Client: The target is the cyanophage baseplate Pam3 plug gp18 domain-containing protein: MAILGNIDINTFTKIYEIELSQEPNQSFDMYLGDDSFKFDIRTYAGNQTRINIKANDEVIVNYAPVNTAMVNLNYFSNFKKGAFFFWQNENKIIENPNFENFGNGLKLYYGSF

The starting antibody Fv, numbered sequentially along each chain, is: VH: EVQLVESGGGLVQPGGSLRLSCAASGFTLSDSAMSWVRQAPGKGLEWVSVISIRGKIFYADSVKGRFTISRHNSKNTLYLQMNSLRAEDTAVYYCARGIFYLDVWGQGTTVTVSS VL: DIVMTQSPSFLSASVGDRVTITCRASQGVHILRAWYQQKPGKAPKLLIYAASNRYSGVPSRFSGSGSGTEFTLTISSLQPEDFATYYCQQSSDNTPWTFGQGTKLEIK

The two are predicted to dock like this:
Amino acid sequence: MAILGNIDINTFTKIYEIELSQEPNQSFDMYLGDDSFKFDIRTYAGNQTRINIKANDEVIVNYAPVNTAMVNLNYFSNFKKGAFFFWQNENKIIENPNFENFGNGLKLYYGSF
Amino acid sequence: EVQLVESGGGLVQPGGSLRLSCAASGFTLSDSAMSWVRQAPGKGLEWVSVISIRGKIFYADSVKGRFTISRHNSKNTLYLQMNSLRAEDTAVYYCARGIFYLDVWGQGTTVTVSS
Amino acid sequence: DIVMTQSPSFLSASVGDRVTITCRASQGVHILRAWYQQKPGKAPKLLIYAASNRYSGVPSRFSGSGSGTEFTLTISSLQPEDFATYYCQQSSDNTPWTFGQGTKLEIK
Repeated sequence: MAILGNIDINTFTKIYEIELSQEPNQSFDMYLGDDSFKFDIRTYAGNQTRINIKANDEVIVNYAPVNTAMVNLNYFSNFKKGAFFFWQNENKIIENPNFENFGNGLKLYYGSF
Repeated sequence: EVQLVESGGGLVQPGGSLRLSCAASGFTLSDSAMSWVRQAPGKGLEWVSVISIRGKIFYADSVKGRFTISRHNSKNTLYLQMNSLRAEDTAVYYCARGIFYLDVWGQGTTVTVSS
Repeated sequence: DIVMTQSPSFLSASVGDRVTITCRASQGVHILRAWYQQKPGKAPKLLIYAASNRYSGVPSRFSGSGSGTEFTLTISSLQPEDFATYYCQQSSDNTPWTFGQGTKLEIK
């Protein structure tokens, strides 16, 4: 059983890696399974990078901070078909995660149930 | 105490059938993904099948169309129906909890397919 | 299919040694990596899951590392109970999920 907001990968049947560029601001869309997702990544003063995600045109992640905690970014949304999470795939402490870490120790994932 | 216990193995001729059972205790089986993994004598581990928490089912190509994974929630038991058995299906069959990593394993039950 | 190749297939070592077992995948496998220990006549036991996470109760001398197509299990100081066969596993987005062929670790 997953802890509130925390990811347990054994709850998924498929895990997608979502490639992010090392750009401070980027937007793109894609299909993952049968759902359409739109991503908007913005970086603010102090290298504060945040991510917005829409599932089928409904916001499910509202400019959440980039983090390394492997938590369900859309936990409190109405979207229940899967979960978006960041995962640090290297054993290194990242103090202030931001766009510079994308593809360089930090990746975005989507797990579908 | 979390535990898995397999049963139903035995000697069978090629073309025959067996049903393996895996009784779970200490947890609710339907709250977890459940896998079957086999190990041929003197060989390594081979994944066979998995059923997810939501009931999605996957099979290794080598057993598709011949094996059927299922579970009976009120009996807290996982099953593997094996049909059209072949010599290469000879192995110890383990049930295990999980899908991407397998954290609880049973003791295994031996299936021997021999003329 | 993703082919998993372990090296070495057989390793002879002494109590107290540091050993490294390497697993190479034919394609990149990221967080979906695990390591298991199996003793004769026993079921496998999970050691490492999700690339580098040590499973509950696994001694700290066991660690997992690596990225891309190559990853390792390291035992920092062998104990008598560590002589066993070790398997790596990947479970990528595409089936089938596969195990390495195993590495038998024996006492020198």

Consultant: Every structure and ranking here comes from computational prediction, not from measurement.

Client: What does heavy-chain I53T + I57T + light-chain D93S do?

Consultant: It ranks about level with the start, which remains the parent, the design to beat. Heavy-chain T53 rests against target T11 as isoleucine does, and position 57 has no stable contact either way. Light-chain S93 gives up target K14, while light-chain L32 picks up target W87.

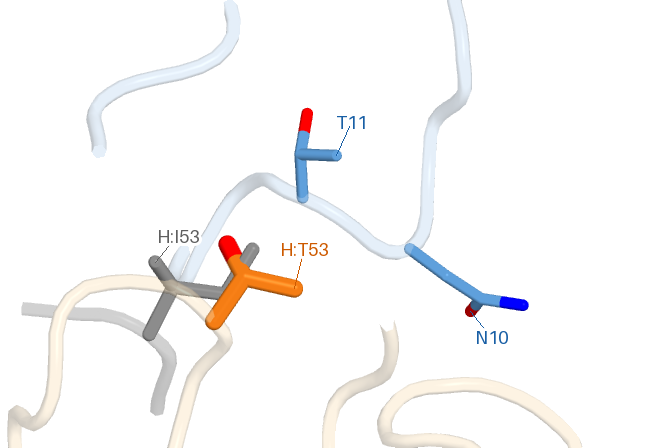
Heavy-chain I53T beside target N10 and T11, with the old side chain gray, the new one orange and target residues blue. These views use one predicted model apiece and draw its polar contacts as dashes; the discussion ignores those that don't recur across predictions.

Client: And light-chain D93K?

Consultant: The predicted effect is neutral. This CDR-L3 position loses target K14, and light-chain H30 gains a hydrogen bond to the backbone of target I15. Tolerance of a charge reversal suggests that pairing aspartate with that lysine matters little.

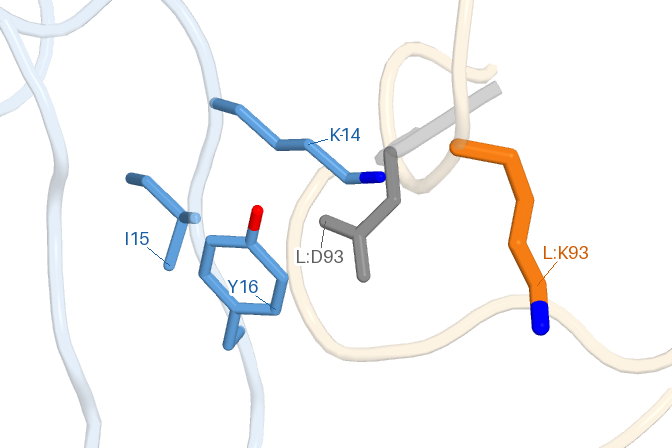
Light-chain D93K near target K14, I15 and Y16.

Client: What about heavy-chain F100Q?

Consultant: The ranking hardly moves. In CDR-H3, phenylalanine lies against target I9, F12, T13 and I15. Glutamine keeps both isoleucine contacts and the backbone bond to target N10, and hydrogen-bonds to the backbone of target F12, perhaps offsetting the lost packing.

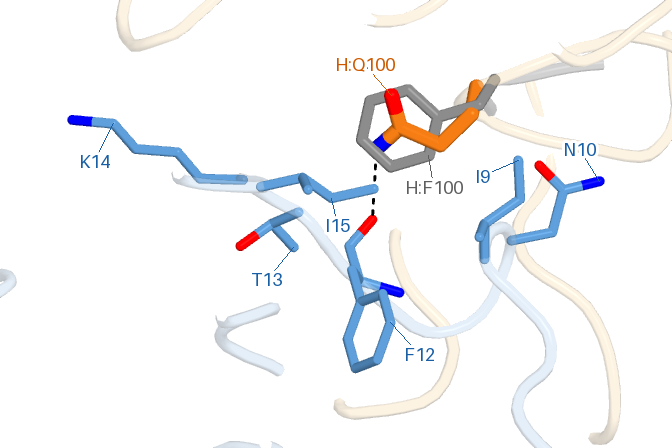
Heavy-chain F100Q among target I9, N10, F12 and I15.

Client: How does heavy-chain G98H + I99Y + F100L fare?

Consultant: It ranks far worse. In the parent, all three positions lie by target N10, and the last two bond to it through their backbones. The candidate cannot be placed reliably on the target, so no new contacts show which replacement is responsible.

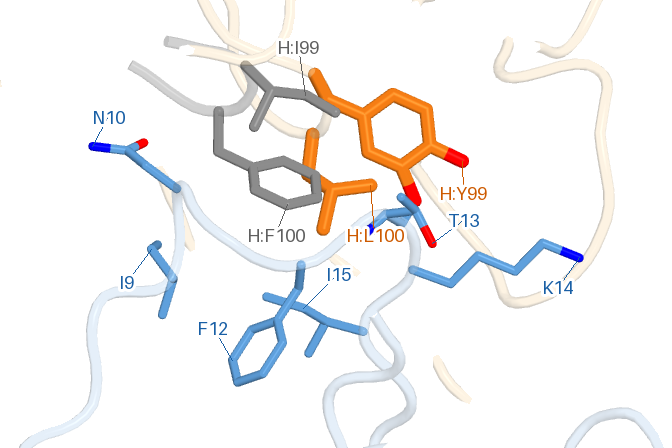
Heavy-chain I99Y + F100L with target I9, N10, T13 and I15.

Client: And heavy-chain I53V?

Consultant: This ranks higher and becomes the parent. Valine is one carbon smaller, but both side chains meet target T11 from CDR-H2, so the contacts leave the gain unexplained.

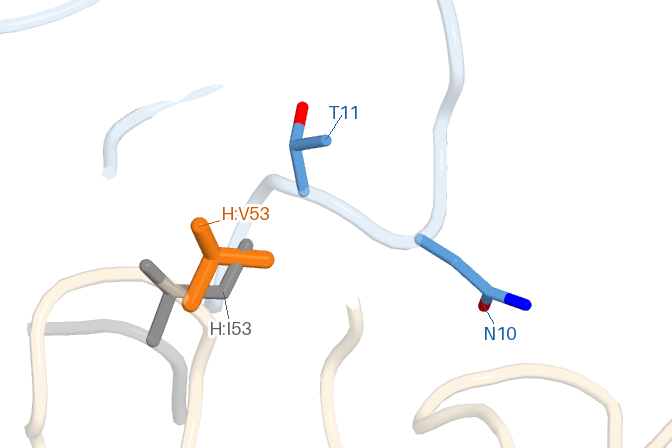
Heavy-chain I53V beside target N10 and T11.

Client: What comes of heavy-chain R54W + light-chain I31Y + N94Q?

Consultant: The predicted effect is negative. Heavy-chain W54 keeps target F113 and trades a bond to the target backbone at K80 for one at T11. Light-chain Y31 adds target Q88, N89 and K107. However, light-chain Q94 loses the bond to target K14, and heavy-chain V53 and K56 lose target T11 and F113, respectively. The bulky rings may displace their neighbours.

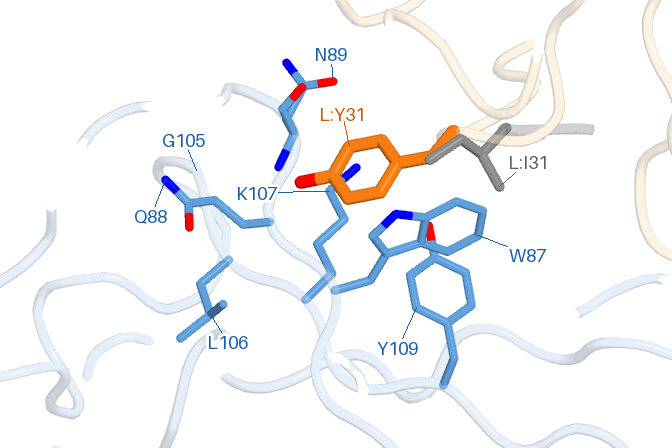
Light-chain I31Y with target W87, N89, K107 and Y109.

Client: What about heavy-chain G98A?

Consultant: It ranks far lower. Glycine only grazes target N10, yet adding a methyl leaves no dependable binding arrangement. Together with the histidine candidate, this suggests that the loop needs glycine's small size or backbone freedom.

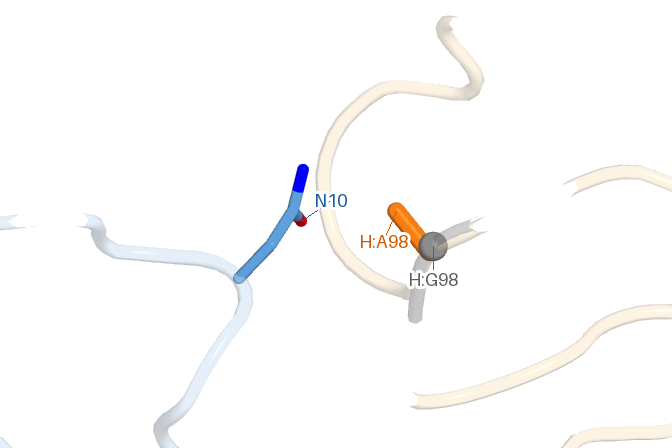
Heavy-chain G98A beside target N10.

Client: And heavy-chain I99V?

Consultant: This candidate ranks worse. Valine preserves the packing and backbone bond with target N10 but no longer reaches target T13. Isoleucine's shape probably fits this spot more closely.

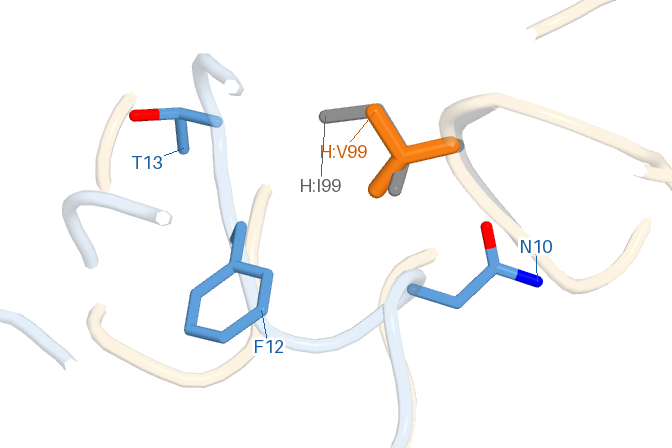
Heavy-chain I99V with target N10, F12 and T13.

Client: What does light-chain A51V do?

Consultant: The predicted effect is positive, and it joins the parent. Alanine has no lasting contact, whereas valine reaches from CDR-L2 to target W87, plausibly covering part of that hydrophobic ring. Elsewhere, light-chain V29 gains target I15 and Y109 and heavy-chain Y101 bonds to target D8, though some heavy-chain packing, including I99 against target T13, drops away.

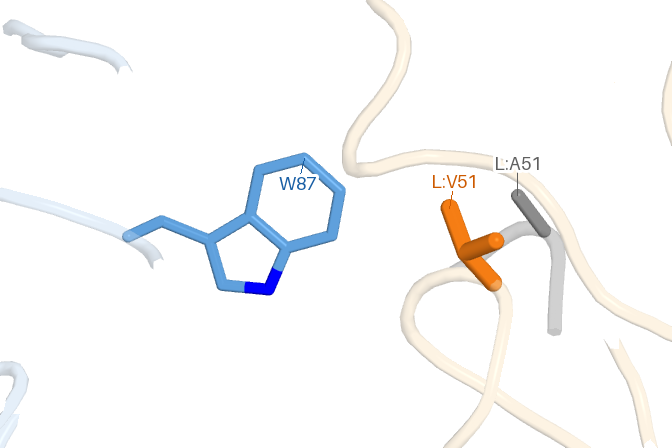
Light-chain A51V beside target W87.

Client: How about heavy-chain I99Y + light-chain A50M + V51I?

Consultant: It ranks lower. Heavy-chain Y99 reaches target T13, light-chain M50 spreads across target I9, M70 and W87, and light-chain I51 stays on W87. Meanwhile, heavy-chain F58 loses target T13 and light-chain V29 loses target I15. The combined bulk may shift the fit, but no single cause is isolated.

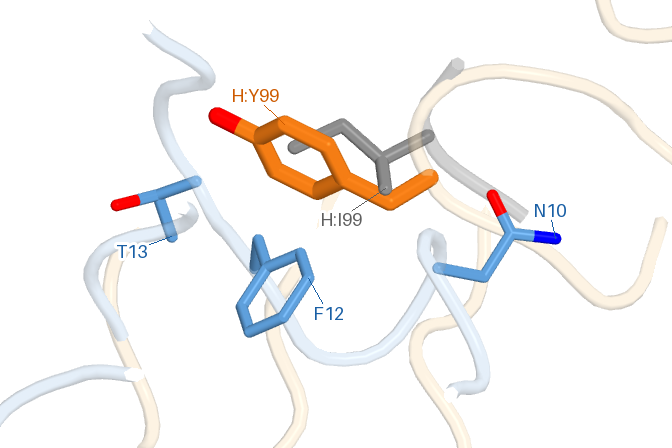
Heavy-chain I99Y with target N10, F12 and T13.

Client: And heavy-chain K56V + I99L + light-chain D93V?

Consultant: The predicted effect is strongly negative. Heavy-chain V56 loses lysine's packing and hydrogen bond with target F113, and heavy-chain L99 retains only its backbone bond to target N10. Light-chain V93 meets target Y16 instead of K14. Since position 93 tolerates other residues, the heavy-chain replacements seem the likelier cause.

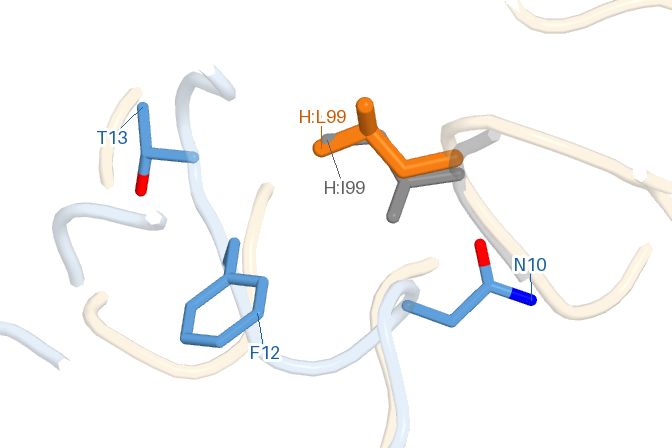
Heavy-chain I99L with target N10, F12 and T13.

Client: What about light-chain V29G + L32I + D93Q?

Consultant: It ranks worse. Light-chain Q93 adds a bond to the backbone of target I15, but in CDR-L1, G29 abandons target I15 and Y109, I32 switches from target I15 to W87, and H30 loses its bonds to target E17 and K107. Loosening that loop plausibly outweighs the addition.

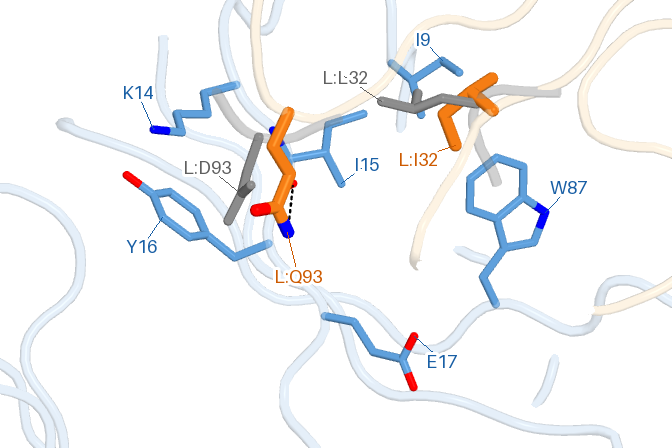
Light-chain L32I + D93Q with target K14, I15 and W87.

Client: And light-chain N94D?

Consultant: The rank is essentially unchanged, so the parent stays. Asparagine's hydrogen bond to target K14 disappears, as does the one from heavy-chain Y101 to target D8, suggesting neither is essential.

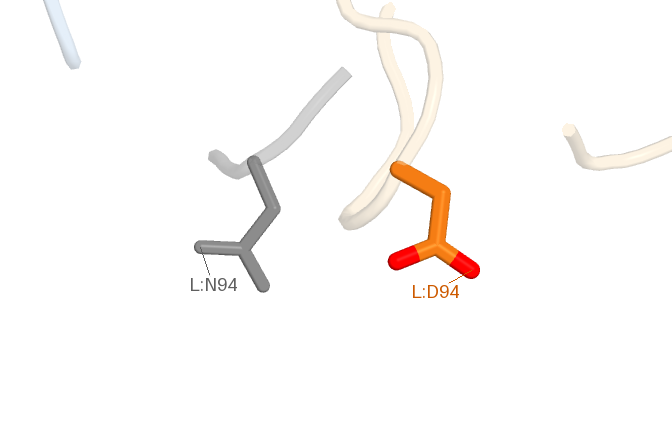
Light-chain N94D, with the old binder overlaid on the new pose and no target residue near enough to draw.

Client: How does heavy-chain K56R + light-chain H30F + I31V fare?

Consultant: Its predicted effect is negative. Heavy-chain R56 bonds to target T13 and the F113 backbone. Light-chain F30 loses the bonds to target E17 and K107, V31 loses target F85, and light-chain V51 leaves target W87. Phenylalanine lacks histidine's polar ring atoms, which may matter, though the replacements cannot be separated.

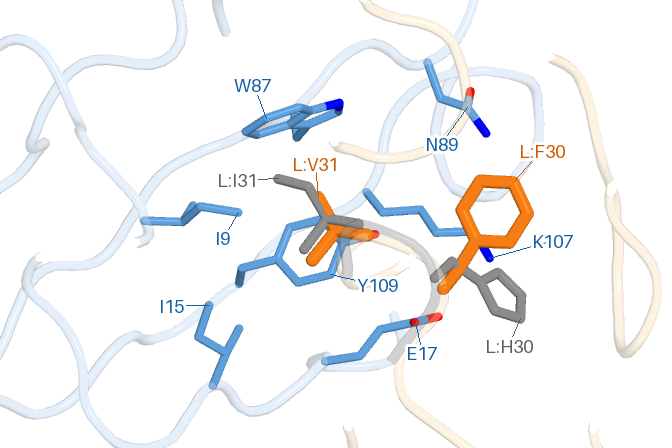
Light-chain H30F + I31V with target E17, W87, K107 and Y109.

Client: What does light-chain D93G do?

Consultant: It ranks alongside the parent and is not kept. Glycine exchanges packing against target K14 for a hydrogen bond between its own backbone and that of target I15. Light-chain V29 loses target I15 and light-chain N94 loses target K14, possibly cancelling any benefit.

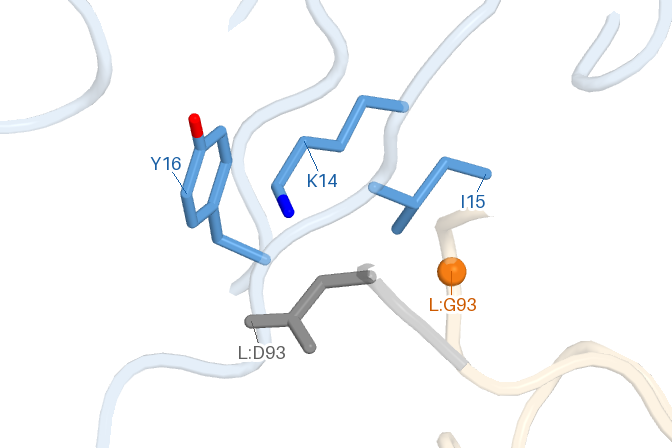
Light-chain D93G near target K14, I15 and Y16.

Client: And light-chain D93G + N94D + W97L?

Consultant: This ranks better and becomes the parent. Light-chain G93 bonds to the backbone of target I15, and the acidic light-chain D94 settles against target K14. Heavy-chain Y101 and D103 gain target A2, and light-chain H30 adds a bond to target E17. Light-chain position 97 has no persistent contact before or after. The first two replacements are each neutral alone, so the gain may come from their combination, an indirect effect of W97L, or both.

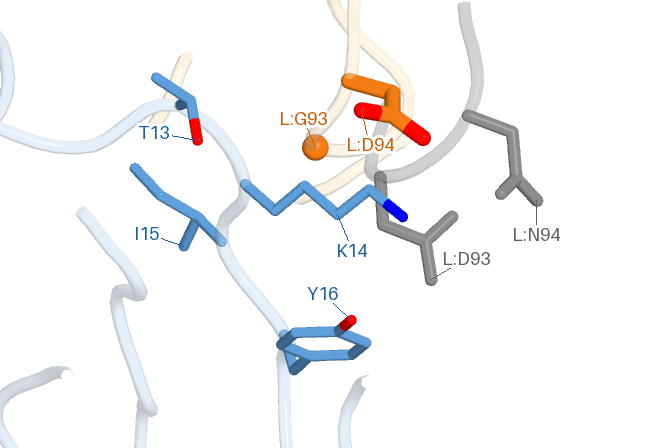
Light-chain D93G + N94D with target T13, K14, I15 and Y16.

Client: What about light-chain V51I?

Consultant: The predicted effect is neutral, and valine stays. Both branched side chains lean on target W87, so the extra carbon apparently adds little.

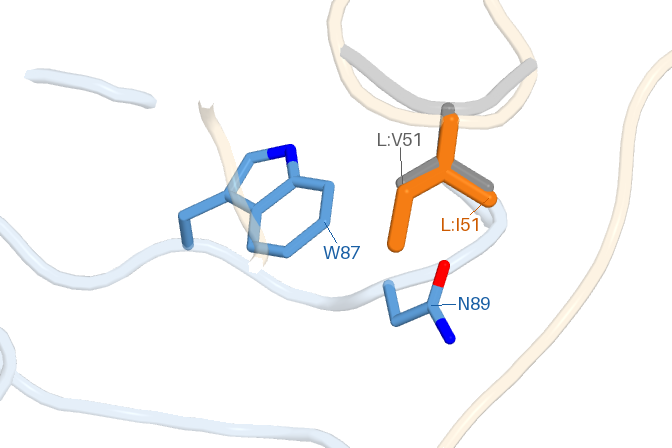
Light-chain V51I beside target W87 and N89.

Client: And heavy-chain R54N?

Consultant: It ranks about the same, leaving the parent in place. Arginine lies against target F113, whereas the shorter asparagine only brushes it, suggesting that this contact contributes little.

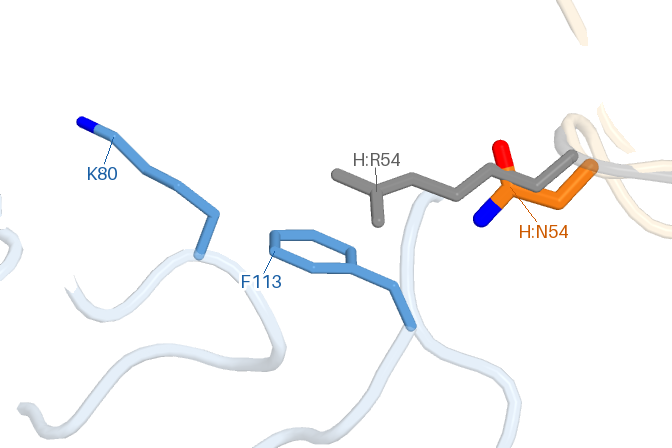
Heavy-chain R54N near target K80 and F113.

Client: Which design ranks highest overall?

Consultant: The one carrying heavy-chain I53V + light-chain A51V + D93G + N94D + W97L, which ranks far better than the start and has a confidently predicted interface: VH: EVQLVESGGGLVQPGGSLRLSCAASGFTLSDSAMSWVRQAPGKGLEWVSVISVRGKIFYADSVKGRFTISRHNSKNTLYLQMNSLRAEDTAVYYCARGIFYLDVWGQGTTVTVSS VL: DIVMTQSPSFLSASVGDRVTITCRASQGVHILRAWYQQKPGKAPKLLIYAVSNRYSGVPSRFSGSGSGTEFTLTISSLQPEDFATYYCQQSSGDTPLTFGQGTKLEIK

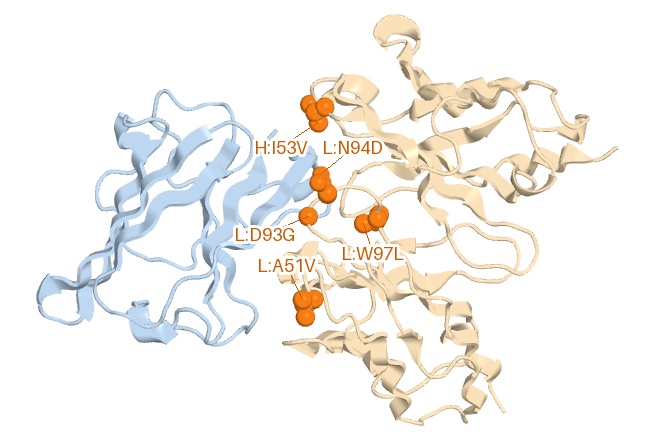
The final complex, with the target pale blue, the binder pale orange and side chains that differ from the start as orange spheres.

Client: What does this target want from a binder?

Consultant: In the heavy chain, the predictions favor a CDR-H3 whose backbone at positions 99 to 101 bonds to target N10, with glycine at 98 and isoleucine at 99. Position 100 covers target I9 and I15 with either phenylalanine or glutamine. They also favor valine at 53, and probably a long hydrogen-bond donor at 56 to reach the backbone of target F113.

In the light chain, they favor a branched hydrophobic residue at 51 against target W87. On evidence from combined replacements, CDR-L1 is best left with hydrophobic V29, I31 and L32 around target I15, W87 and Y109, and polar H30 by target E17 and K107. Light-chain 93 is permissive, with G93, D94 and L97 favored as a set.

The predictions argue against enlarging heavy-chain G98, reshaping heavy-chain I99, stripping CDR-L1 of its contacts, or adding several bulky residues simply to touch more of the target.